# Nanobody design review: bacterial Immunity protein 35

## The starting design

The target is the bacterial Immunity protein 35, possibly a single domain of it, and the binder is a 113-residue nanobody.

Target sequence: MSLWRFDQVPNAATLTTRQVLEEKKPILVAVHYASDHSWAFLCGTTDDEKDARVIRLGEAHLLDPTIAGISTLPPGHRAYRSLVGGPWTKEKIED

Starting nanobody: EVQLVESGGGVVQPGGSLRLSCVASRIPFFGVRRAWYRQTPGNQRDWLATIILDVVQRYADSVKGRFTVSRDNAKNTVYLQMNSLRPEDTALYYCRDDFGGYWGQGTLVTVSS

Residues are numbered sequentially along each chain, without an antibody numbering scheme. All structures and binding outcomes here are computer predictions, not measurements.

In CDR1, the binder's F29 lies against target L15, T17, L42, D47, D48 and A52, with a backbone hydrogen bond to D47. Binder V32 rests on target L15, E49 and A52, and binder I27 also meets E49. The binder's R33 lies on target Y33, hydrogen bonds to S35 and S38, and forms a salt bridge with D36.

Framework W47 and the CDR2 residues T50 and R58 gather around the same target S35–D36 loop. From CDR3, D98 meets target Y33 and S35, F99 covers target V31, L42 and R78, and R96 reaches target E94 and D95.

Each step is compared with the baseline, the best design up to that point. Changes always refer to the binder.

## Position 32 and the surface around target L15

Step 1 makes V32F, which is predicted to weaken binding. The valine sits against target L15, E49 and A52, whereas the phenylalanine variant has no reliable docked position. An aromatic ring may be too large for this space.

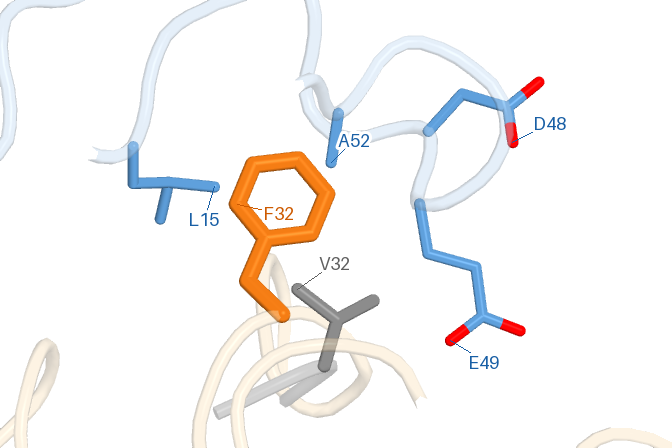
V32F near target L15, D48, E49 and A52, with the old side chain gray, the new one orange and target residues blue, as in all close-ups. In every panel, a dashed line is a polar contact in that particular model; the text goes by what most predictions agree on, which may be fewer bonds.

Step 2 tries V32A and scores about level with the baseline, so valine stays. Alanine only grazes the same target residues, and hydrogen bonds from binder T50 to target S35 and from binder R96 to the target E94 backbone disappear. Position 32 seems to accept shrinking more readily than growth.

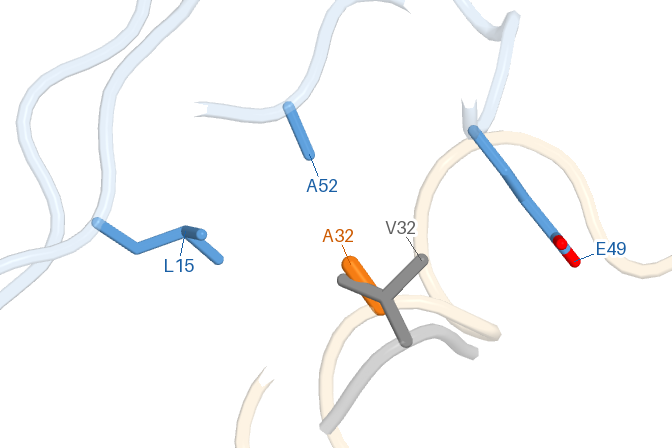
V32A beside target L15, E49 and A52.

Step 3 combines V32L, T50Q and F99W, and is predicted to bind worse. The model cannot place this variant with confidence. Each change enlarges a side chain already in contact, at target L15, S35 and V31 respectively, so crowding is plausible, though its source cannot be singled out.

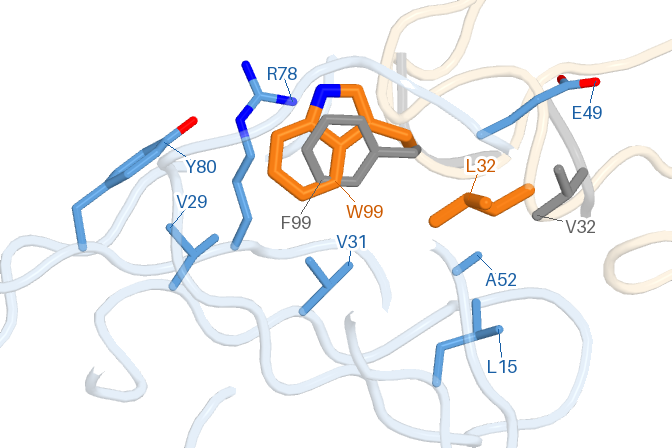
F99W and V32L with target L15, V29, V31, E49, A52, R78 and Y80.

## The region of target Y33 and S35

In step 4, D98L is predicted to be deleterious. The aspartate lies against target Y33 and hydrogen bonds to S35; with leucine, the docking becomes uncertain. Leucine is of broadly similar size but cannot make that side-chain bond, which suggests this spot needs a polar group.

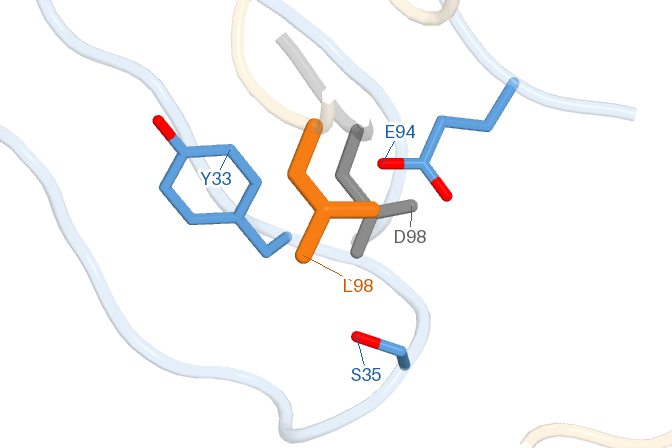
D98L near target Y33, S35 and E94.

Step 5 brings together F30G, R33A and D98E, and is expected to hurt binding. No dependable complex emerges. Binder F30 has no consistent target contact to lose, and glutamate retains the charge of D98, while alanine removes the group that bonds to target S35, D36 and S38. R33A is the natural suspect, but this step does not isolate it.

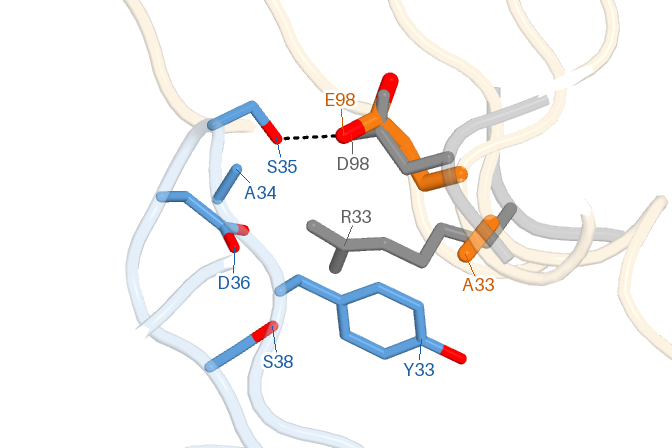
D98E and R33A with target Y33, A34, S35, D36 and S38.

Step 6, with R33V, D98E and F99I, scores below the baseline. Its binding mode is also unresolved. Valine cannot reproduce the arginine's polar bonds, and isoleucine removes the ring lying on target V31, L42 and R78. Either loss could account for the result.

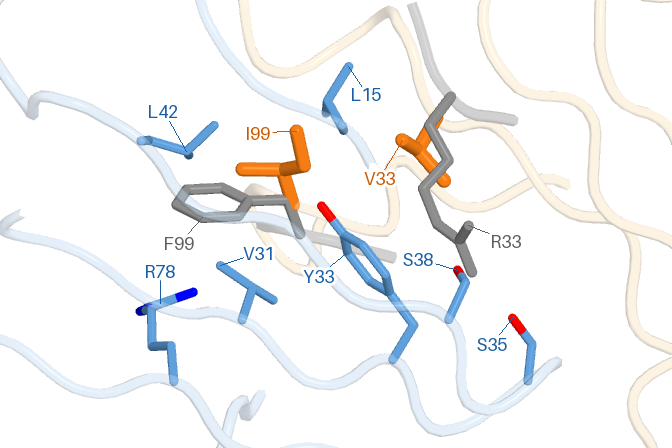
F99I and R33V with target L15, V31, Y33, S35, S38, L42 and R78.

## Individual positions in CDR3 and CDR1

G101K, in step 7, is predicted to be neutral and is not kept. The glycine only brushes target I93, E94 and D95. Lysine could in principle pair with those acidic residues, but this variant's placement is uncertain, so there is no evidence that it does.

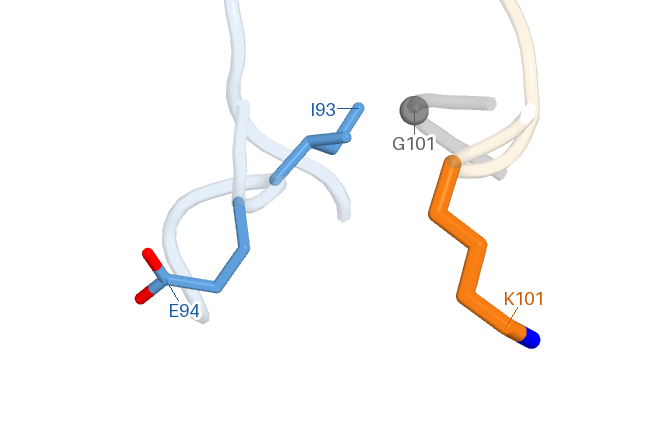
G101K near target I93 and E94.

Step 8 introduces F30M, with little change in predicted binding. Neither side chain holds a steady contact with the target, which fits the result. Elsewhere, binder L53 settles against target A52 and binder W103 against target D95, without evident benefit. The baseline keeps F30.

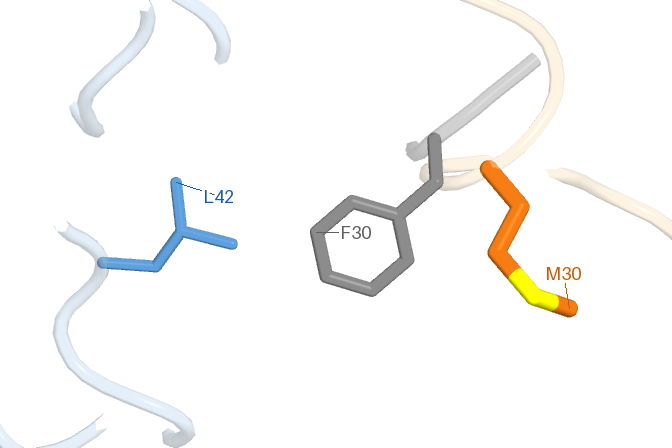
F30M with target L42.

Step 9 makes F99I alone, and the variant is predicted to bind worse. Phenylalanine covers target V31, L42 and R78 while its backbone hydrogen bonds to R78. Isoleucine gives no trustworthy arrangement. Both are hydrophobic, so the reach and flat shape of the ring probably matter.

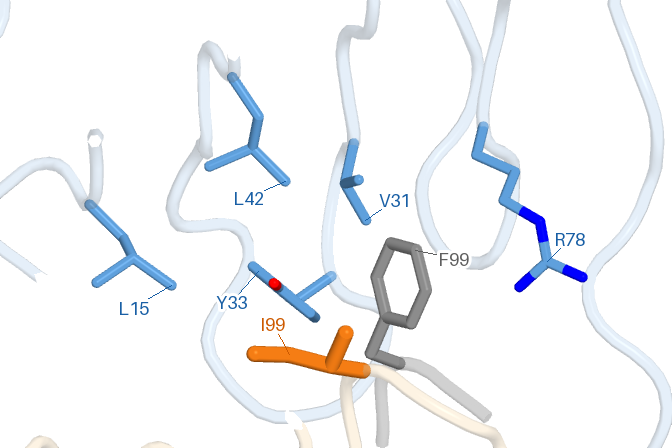
F99I among target L15, V31, Y33, L42 and R78.

In step 10, R33L is predicted to weaken binding. The arginine's contacts with target Y33, S35, D36 and S38 give way to an uncertain pose. Leucine can imitate part of arginine's hydrocarbon stem, but offers neither hydrogen-bond donors for the serines nor a charge for the aspartate.

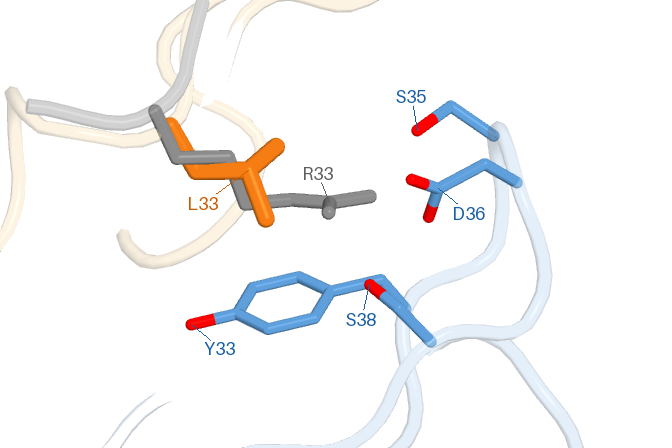
R33L facing target Y33, S35, D36 and S38.

## CDR2 and the neighbouring loops

Step 11 tries R58T, which is expected neither to help nor to hurt, and is not adopted. A threonine hydrogen bond replaces the arginine's packing and salt bridge with target D36, and binder F99 loses its packing against target R78. A neutral polar group appears sufficient at position 58.

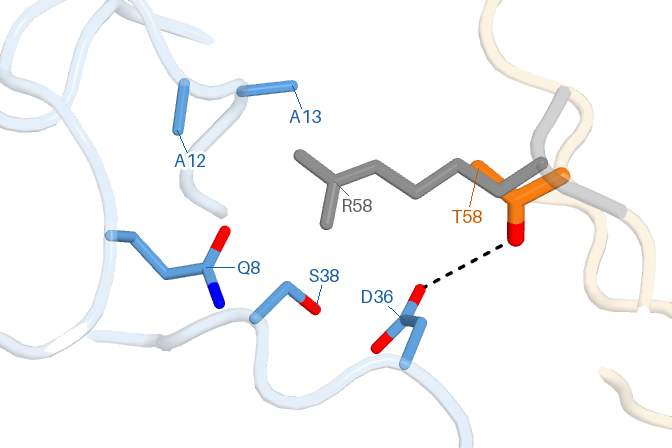
R58T with target Q8, A12, A13, D36 and S38.

Step 12 combines P28S, L53K and D98E, and is predicted to bind better. All three enter the baseline. Serine, like the proline before it, only skims target D47 and E49. Binder K53 packs against target A52 and hydrogen bonds to its backbone, where leucine made only glancing contact, although it also brings a positive charge near the target's R53.

Binder E98 preserves the contacts with target Y33 and S35. The gain cannot be assigned to any one change, but glutamate is evidently acceptable here, which points to the other changes in steps 5 and 6.

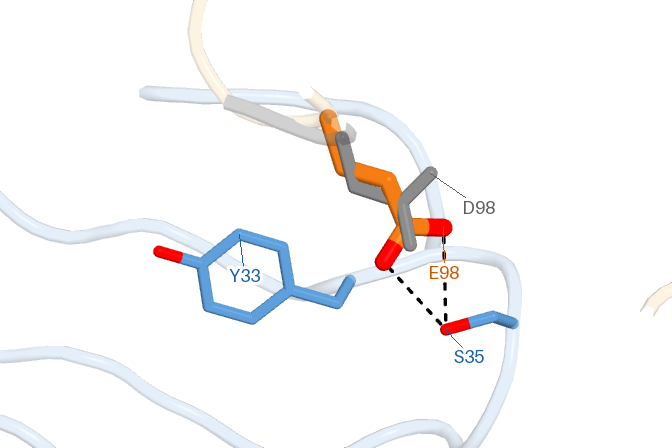
D98E beside target Y33 and S35.

Step 13 applies T50K, E98I and F99W, and scores far below the new baseline. No reliable pose remains. Lysine replaces a threonine that now only brushes target S35, isoleucine removes the carboxylate bonded to S35, and tryptophan enlarges the ring on target V31 and R78. Losing the carboxylate echoes D98L, though any of the three may contribute.

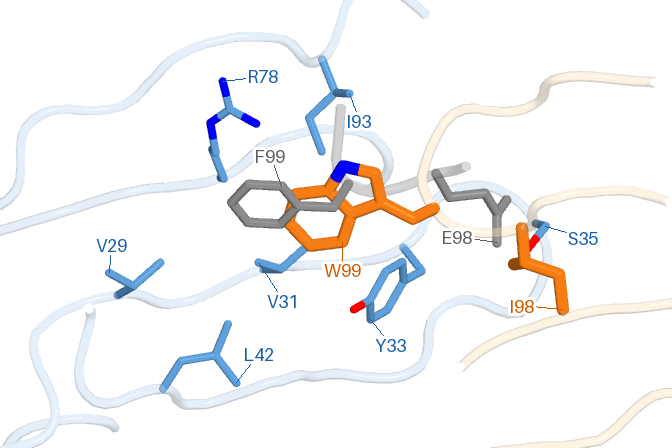
F99W and E98I with target V29, V31, Y33, S35, L42, R78 and I93.

With I52Y, step 14 is predicted to bind much worse. The isoleucine makes only light contact with target L15 and V54, yet the tyrosine variant cannot be docked with confidence. Light contact need not mean spare room: the ring may crowd the target or disturb CDR2 itself.

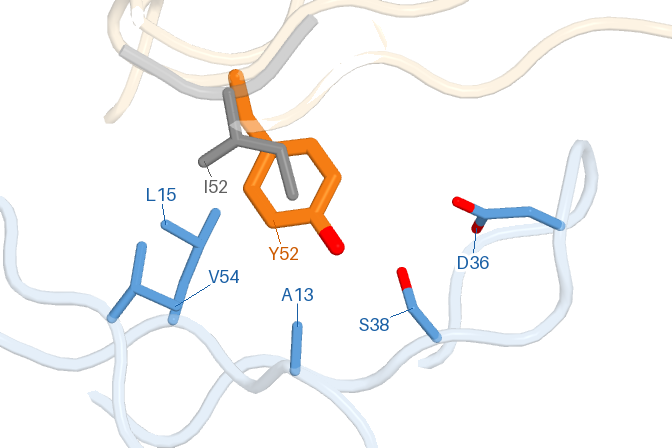
I52Y near target A13, L15, D36, S38 and V54.

## The surfaces around target R78 and A52

Step 15 makes G100N, which is predicted to strengthen binding greatly and joins the baseline. Asparagine, like glycine, only grazes target R78 and I93, so its own contacts do not explain the gain. Elsewhere, binder F99 gains packing against target V29, and binder F29 against target T46. Replacing a flexible glycine may steady CDR3 and improve how the nanobody sits.

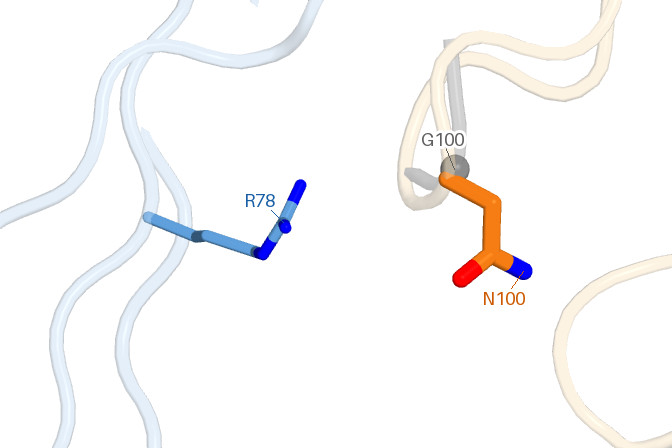
G100N near target R78.

Step 16 combines R33A, V56G and F99A, and is expected to hurt binding severely. The model finds no convincing complex. The changes remove the arginine's bonds to target S35, D36 and S38, the ring on target V29, V31 and R78, and a faint valine contact with target A13 and V54. The first two losses seem the likelier causes, given steps 9 and 10.

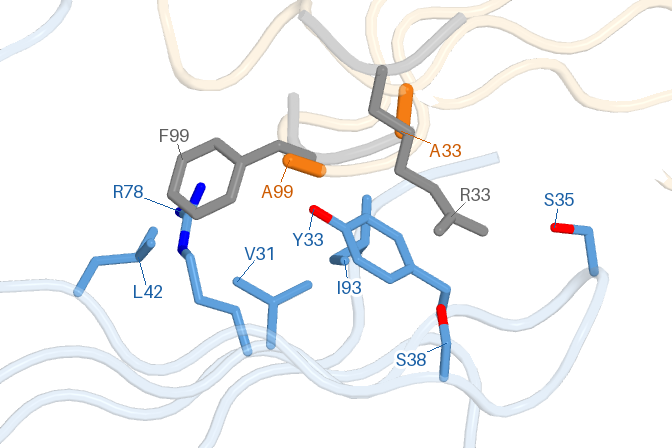
F99A and R33A with target V31, Y33, S35, S38, L42, R78 and I93.

Step 17, with S28G, K53L and R58N, scores about the same as the baseline, and none is retained. Position 28 stays at the fringe of target D47 and E49. Leucine keeps the packing on target A52, shedding both the backbone hydrogen bond and the like-charge approach to target R53.

Binder N58 packs against and hydrogen bonds to target D36, which the arginine only grazes in this baseline, and binder F30 gains contact with target L42. These positions appear tolerant, although gains and losses could be cancelling.

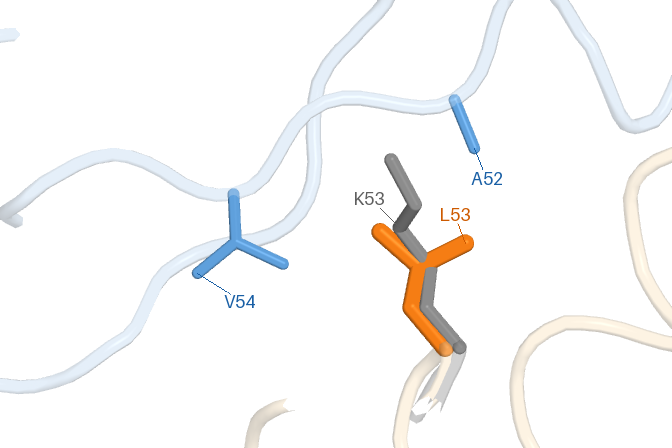
K53L beside target A52 and V54.

## CDR1 and the acidic residues of the target

In step 18, I27R is predicted to be beneficial and is carried forward. Isoleucine simply packs against target E49, while arginine keeps that contact and adds a salt bridge. A long, positively charged side chain suits the acidic D47–E49 stretch, and the new charge pair probably explains the gain.

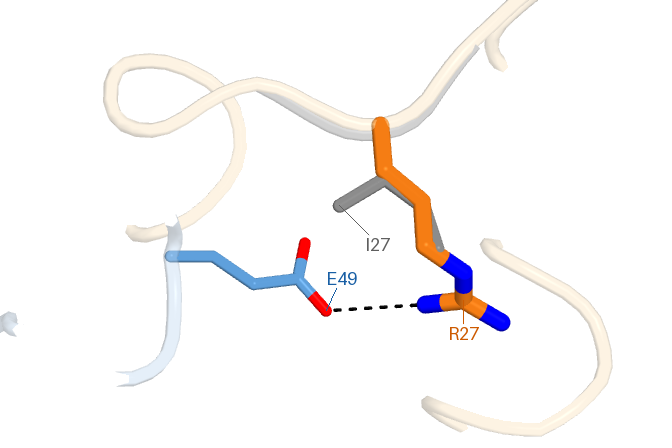
I27R with target E49.

Step 19 tries R33S, which is predicted to weaken binding sharply. Serine still touches target Y33, but the hydrogen bonds to target S35 and S38 and the salt bridge with D36 are gone. Contacts gained between binder V32, T50 and V56 and target E49, S35 and A13, respectively, do not compensate. Polarity alone seems insufficient without arginine's length and charge.

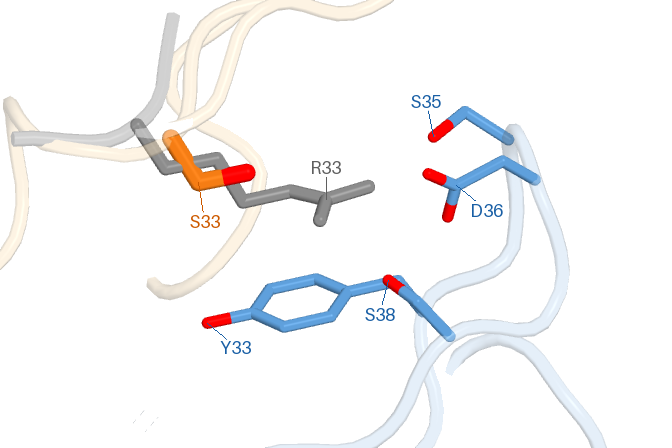
R33S facing target Y33, S35, D36 and S38.

## What the target wants

The best design is the baseline from step 18, carrying I27R, P28S, L53K, D98E and G100N. It is predicted to bind far better than the start, with a confidently modelled interface.

Final nanobody: EVQLVESGGGVVQPGGSLRLSCVASRRSFFGVRRAWYRQTPGNQRDWLATIIKDVVQRYADSVKGRFTVSRDNAKNTVYLQMNSLRPEDTALYYCRDEFNGYWGQGTLVTVSS

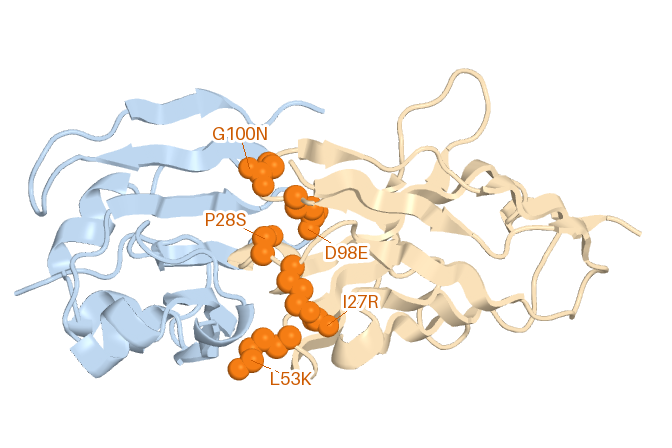
The final complex, with the target pale blue, the binder pale orange and side chains that differ from the start shown as orange spheres.

The predictions favor a binder centred on R33, an acidic residue at 98, and F99. Binder R33 supplies charge and hydrogen bonds to target S35, D36 and S38. Aspartate or glutamate at 98 meets target Y33 and S35, while the F99 ring covers target V29, V31 and R78. Binder F29 packs broadly from target L15 to the T46–D48 loop, though no step tests it.

Around this core, the predictions favor arginine at binder position 27 for target E49, and asparagine over glycine at 100, perhaps for loop shape. Binder positions 28, 30, 53 and 58 look more forgiving, with 58 accepting neutral polar partners for target D36.

The changes predicted to hurt are large aromatic rings at binder positions 32 and 52, shorter uncharged residues at 33, hydrophobic residues at 98, and isoleucine at 99. Tryptophan at 99 appears only in combinations that score below their baselines, so phenylalanine remains the best-supported choice.